Student: The target is a DUF1827 family protein from Bacilli: MKLVNVTNSYKQLVNKQLENTDAYFVKVYSAGNTTAVYSEAAHHVEVLIMNKNRRIRPTEVKEILAKLLKRLPKEAYDPDEISIIELNHVTEVSVPLKVSLMEN

The starting minibinder is: MKLTKAYELAMSVAEDYGIDEDTDFEIDIYREGNKYIVSVKGKGMLIIFEFDENEELIKEYEIYFQ

All structures and outcomes here are computed predictions, not measurements.

How does swapping the binder's Tyr7→Ile and Tyr30→Phe change affinity for the target?

Tutor: It probably raises it. On the binder's first helix, Tyr7 hydrogen-bonds to target Tyr10 and touches Val14 and Leu18; the smaller Ile meets target Val26 instead. Binder Leu3 now reaches Val26 too, suggesting a snugger hydrophobic fit. Position 30, on the first strand, rests against target Phe25 either way. Neither swap can claim sole credit, and both enter the running best.

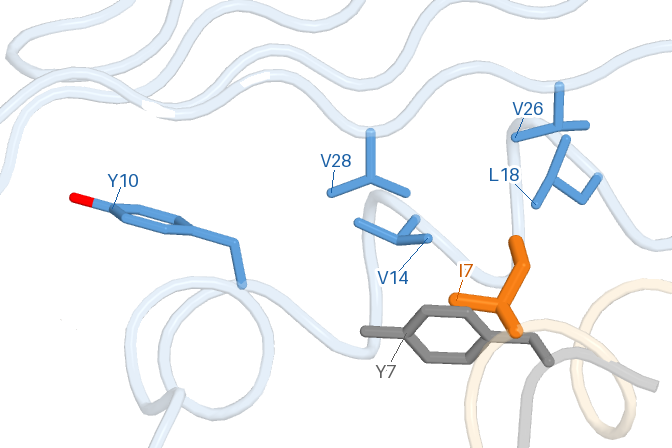
Tyr7→Ile near target Tyr10, Val14, Leu18 and Val26, with the old side chain gray, the new one orange and target residues blue. The close-ups each come from a single predicted structure, whose polar contacts are dashed; the description keeps to bonds found in a majority of the models.

Student: Would Met11→Glu with Ile29→Phe strengthen the binder's grip?

Tutor: No, the predicted grip weakens. Helix residue Met11 lies against target Thr7, whereas Glu only grazes Val4, Tyr10 and Lys11, so charge may be a poor substitute for greasy contact. Position 29 keeps its backbone bond to target Val26, but binder Ile7 loses that valine. Like any variant that fails to improve, this one is dropped.

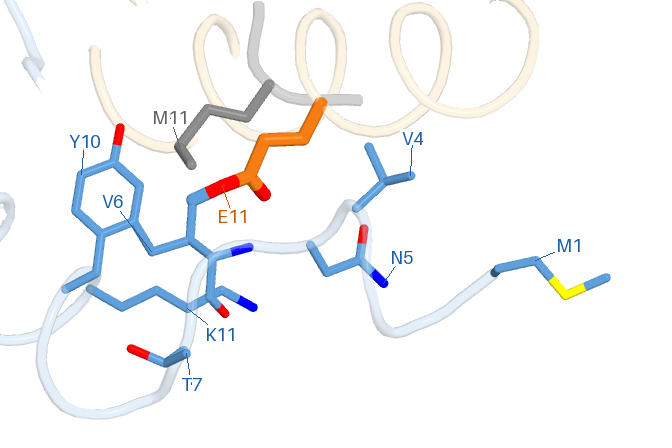
Met11→Glu near target Val4, Thr7, Tyr10 and Lys11.

Student: If the running best acquires Glu26→Tyr and Ile27→Trp, which way does binding move?

Tutor: Sharply downward, most likely, with no reliable placement on the target. On the binder's strand, Glu26 forms a salt bridge with target Lys27 and touches Tyr29, while Ile27 pairs backbones with target Val28. Tyr removes the charge, and Trp may crowd the paired strands.

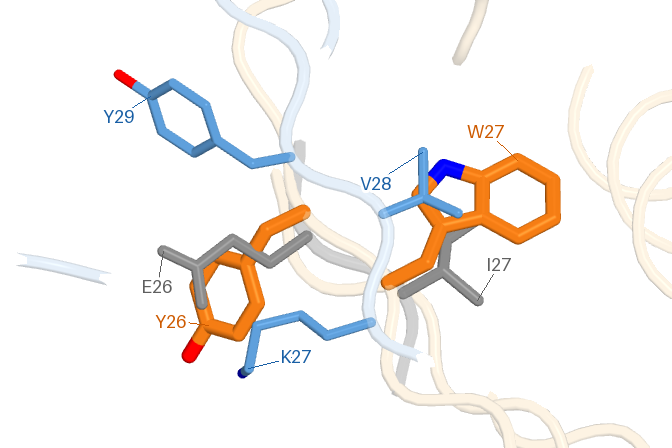
Glu26→Tyr and Ile27→Trp near target Lys27, Val28 and Tyr29.

Student: Is Asp20→Phe with Glu21→Met affinity-enhancing, affinity-reducing or neutral?

Tutor: Affinity-reducing, by prediction. In the binder's loop, Asp20 hardly meets the target, and Phe finds target Tyr10. But Met gives up Glu21's salt bridge and hydrogen bond to target Lys52, and the binder repositions. The new aromatic contact apparently cannot cover the losses.

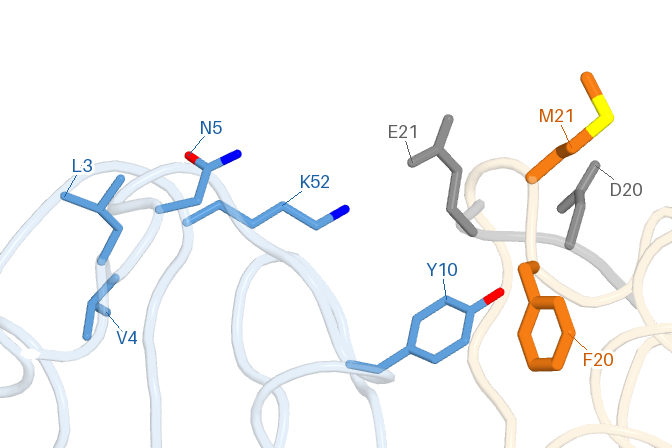
Asp20→Phe and Glu21→Met near target Tyr10 and Lys52.

Student: What's the binding outcome of Phe25→Trp with Glu26→Pro?

Tutor: A large predicted reduction, with no trustworthy docked arrangement. Binder Phe25 touches target Val28 and Ser30 and pairs backbones with Ser30. Trp may be too bulky there, while Pro removes the salt bridge to target Lys27 and generally distorts strands.

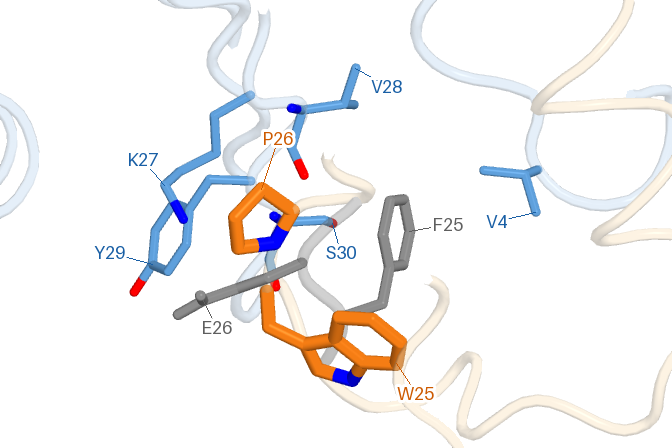
Phe25→Trp and Glu26→Pro, overlaid on the earlier pose, near target Lys27, Val28, Tyr29 and Ser30.

Student: Do Glu8→Gln and Phe25→Lys leave the target more firmly bound?

Tutor: No, about as firmly in the model. Helix position 8 trades a salt bridge with target Lys11 for a hydrogen bond to Asn15. Lys25 loses target Val28 but keeps the backbone pairing with Ser30 and adds another hydrogen bond to it. Position 25 seems to tolerate polarity, though the running best stays unchanged.

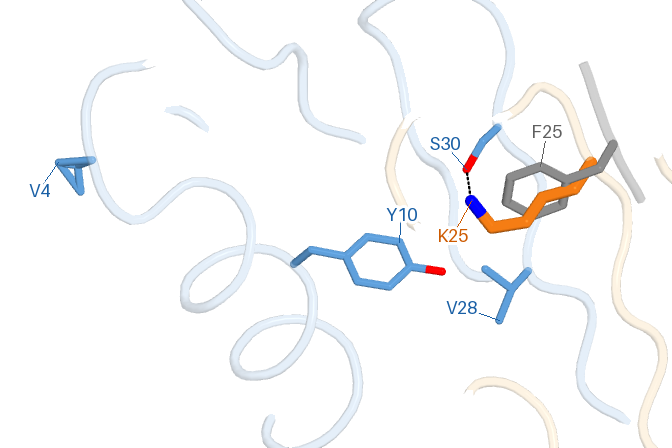
Phe25→Lys near target Tyr10, Val28 and Ser30.

Student: How do Glu26→Arg and Arg31→Tyr change affinity?

Tutor: They probably lower it greatly, leaving the binder's position uncertain. Arg26 puts a positive charge where Glu pairs with target Lys27, which should repel. The other swap replaces strand residue Arg31, which hydrogen-bonds to the backbones of target Ala23 and Tyr24, so either could contribute.

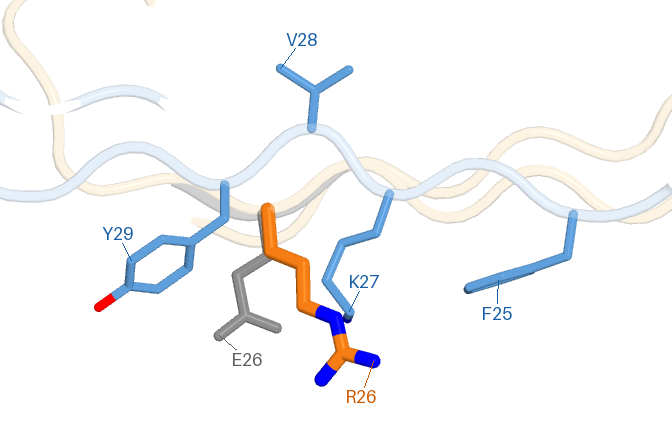
Glu26→Arg, overlaid on the earlier pose, near target Lys27 and Tyr29.

Student: Would Leu3→Phe with Phe25→His strengthen the grip?

Tutor: Yes, modelled binding strengthens. On the helix, Leu3 touches only target Val26, whereas Phe spreads across Leu18, Thr21, Ala23, Tyr24 and Val26, plausibly filling a hollow between the target's helix and strand. His25 keeps the hold on target Ser30 and leaves Val28, which binder Ile7 and Ile27 now touch. Both swaps join the running best.

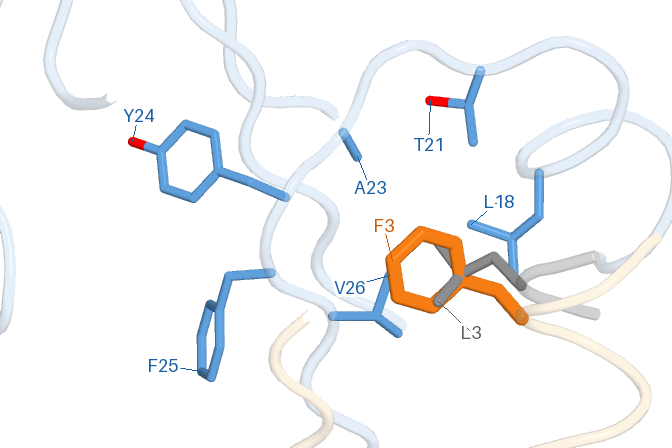
Leu3→Phe near target Leu18, Thr21, Ala23, Tyr24 and Val26.

Student: With Ile7→Trp and Asp24→His, which way does binding move?

Tutor: Most likely far downward. Trp7 leaves target Val28 for Tyr10, Val14 and Leu18, much like the original Tyr, and binder Ile27 loses Val28 too. A large ring may prop the surfaces apart. In the loop, His24 still touches target Ala31 but lacks Asp's hydrogen bond to the Gly32 backbone.

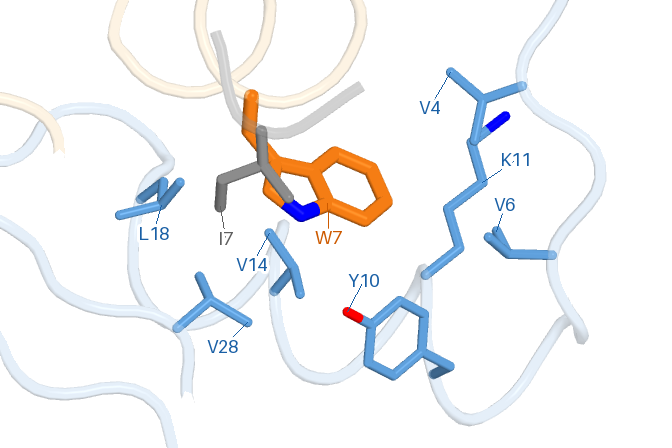
Ile7→Trp near target Tyr10, Val14, Leu18 and Val28.

Student: How would you classify Phe3→Leu with Phe30→Tyr?

Tutor: As affinity-reducing in the prediction. Of the hollow's residues, Leu3 retains only target Leu18. Tyr30 merely brushes target Tyr24 and Phe25, where Phe sits against Phe25, and binder Arg31 lets go of Tyr24. Binder His25 gains a hydrogen bond to target Tyr10, apparently too little to compensate.

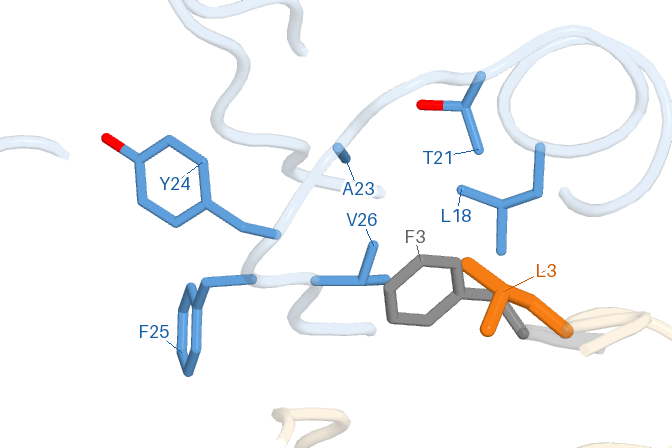
Phe3→Leu near target Leu18, Thr21, Ala23, Tyr24 and Val26.

Student: What's the outcome of Phe3→Tyr with Phe30→Tyr?

Tutor: A predicted improvement, and the new running best. Tyr3 keeps Phe's contacts with target Leu18, Thr21, Ala23 and Val26, loses Tyr24, and hydrogen-bonds to the Ala23 backbone. Tyr30 rests against target Phe25, and binder Glu21 and His25 engage target Tyr10, though Arg31 loses its hydrogen bonds. This differs from the previous variant only at position 3, so Tyr there beats Leu. Its advantage over Phe is less certain, since position 30 also changes.

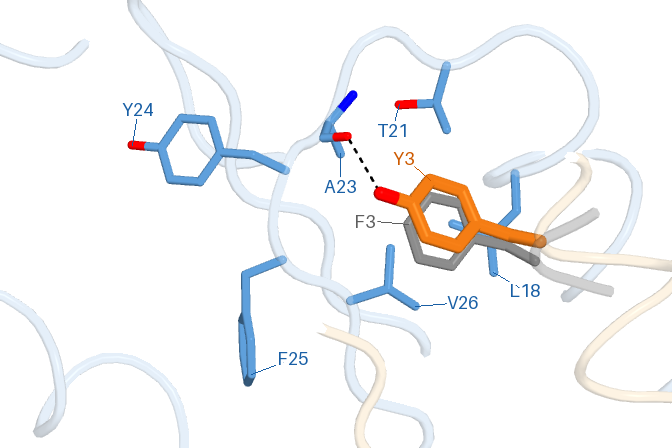
Phe3→Tyr near target Leu18, Thr21, Ala23 and Val26.

Student: Do Asp24→Asn and Tyr30→Trp bind the target more firmly?

Tutor: No, less firmly, the model suggests. Asn24 preserves the contacts with target Ala31 and Gly32, and Trp30 still meets target Phe25. Binder Thr4 loses target Val14, but the contacts offer no clear explanation.

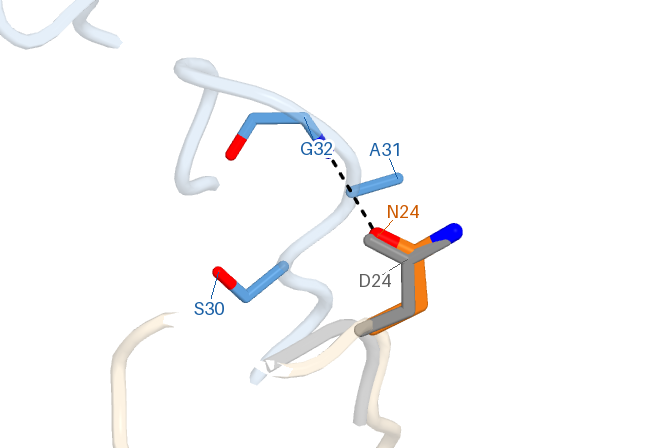
Asp24→Asn near target Ser30, Ala31 and Gly32.

Student: How do Asp22→Asn and Asp28→Phe change affinity?

Tutor: They probably cut it severely, and no dependable complex emerges. Loop residue Asp22 forms a salt bridge with target Lys52. Strand residue Asp28 forms one with target Lys27 and touches Phe25. Neutralizing both plausibly removes important attraction.

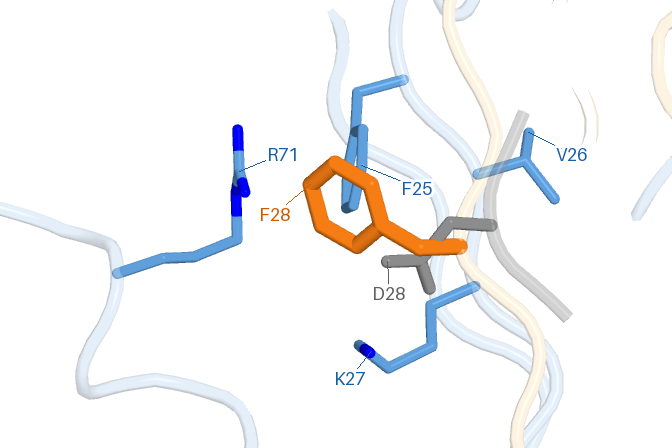
Asp28→Phe, overlaid on the earlier pose, near target Phe25, Val26 and Lys27.

Student: Would Asp22→Ser with Arg31→Met strengthen the grip?

Tutor: No, the expected grip is much weaker. Ser22 loses the bridge to target Lys52 and finds no lasting replacement. Position 31 only skims target Tyr24, as Arg or Met, making the lost acid the likelier cause, though it isn't tested alone.

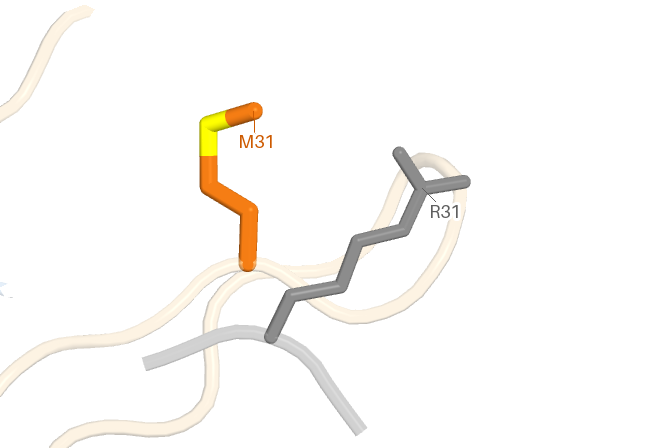
Arg31→Met, with no target residue close enough to draw.

Student: Where does binding go with Glu26→Lys and Arg31→Glu?

Tutor: Steeply downward, most likely, with no credible binding position. Arg31 makes little contact to lose, while Lys26 replaces the acid paired with target Lys27. As with Arg at 26, repulsion is a reasonable suspect.

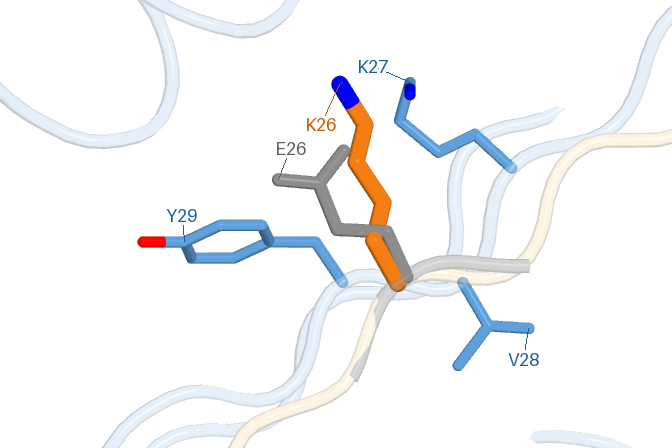
Glu26→Lys, overlaid on the earlier pose, near target Lys27, Val28 and Tyr29.

Student: Is Glu21→Lys with Glu26→Asp enhancing, reducing or neutral?

Tutor: Reducing, as computed. Position 21 moves from target Tyr10 to Val4, and binder His25 also loses Tyr10. Asp26 keeps the bridge to target Lys27 but no longer touches Tyr29. Unlike the other replacements at 26, it keeps the charge and avoids a severe predicted loss, suggesting that charge matters most and Glu's length may help.

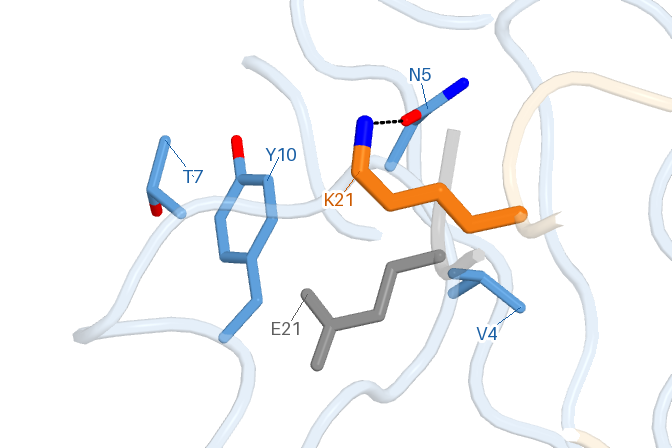
Glu21→Lys near target Val4, Thr7 and Tyr10.

Student: What's the outcome of Glu21→Arg with Asp24→Phe?

Tutor: A large predicted reduction. Glu21's contact with target Tyr10 disappears, as do Asp24's with Ala31 and Gly32, and neither replacement settles against the target. The binder sits differently, breaking its Asp22 bridge to target Lys52. This loop may need its compact, acidic character.

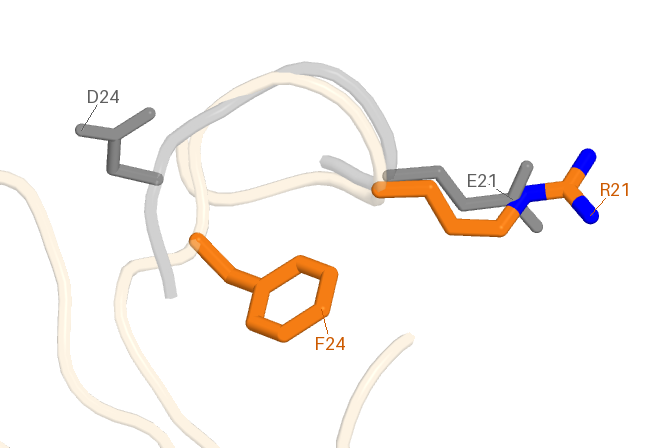
Glu21→Arg and Asp24→Phe, with the old binder overlaid on the new pose and no target residue close enough to draw.

Student: Do His25→Leu and Asp28→Ile leave the target more firmly bound?

Tutor: No, far less firmly by prediction, and the docking becomes unreliable. Leu cannot reproduce His25's hydrogen bond to target Tyr10, and Ile cannot replace Asp28's bridge to target Lys27. Since earlier designs manage with nonpolar Phe at 25, the lost acid is the stronger suspect.

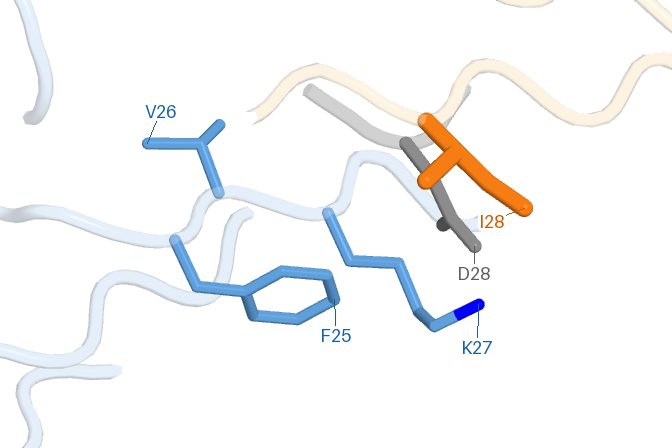
Asp28→Ile, overlaid on the earlier pose, near target Phe25, Val26 and Lys27.

Student: Which design is best overall?

Tutor: The one carrying Leu3→Tyr, Tyr7→Ile and Phe25→His, with position 30 back to Tyr. It is predicted to bind far better than the start, with a confidently modelled interface: MKYTKAIELAMSVAEDYGIDEDTDHEIDIYREGNKYIVSVKGKGMLIIFEFDENEELIKEYEIYFQ

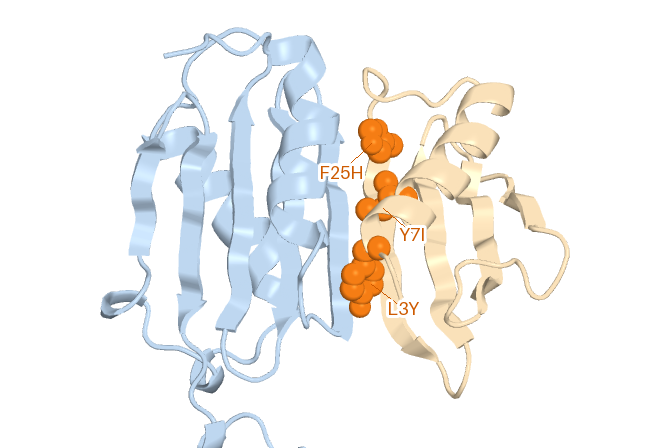
The final complex, with the target pale blue, the binder pale orange and side chains that differ from the start as orange spheres.

Student: So what does this target want from a binder?

Tutor: The predictions favor a strand whose positions 25, 27 and 29 pair backbones with target Ser30, Val28 and Val26. Binder Glu26 and Asp28 supply negative charge to target Lys27, and Asp22 does so to Lys52. Binder Asp24 holds the target's Ala31 and Gly32, while Glu21 and His25 meet Tyr10.

On the binder's helix, they favor an aromatic at 3, with Tyr filling the hollow by target Leu18 and Val26 and bonding to the Ala23 backbone. Binder Thr4 lies along the target's helix, and compact Ile seems to suit 7 despite making no steady contact in the end. Tyr or Phe at 30 can rest against target Phe25.

They disfavor removing the acids at 22, 26 and 28, placing positive charge at 21 or 26, proline in the strand, and bulky rings at 7, 24 or 27. Because the swaps come in pairs, these individual preferences remain largely inferences.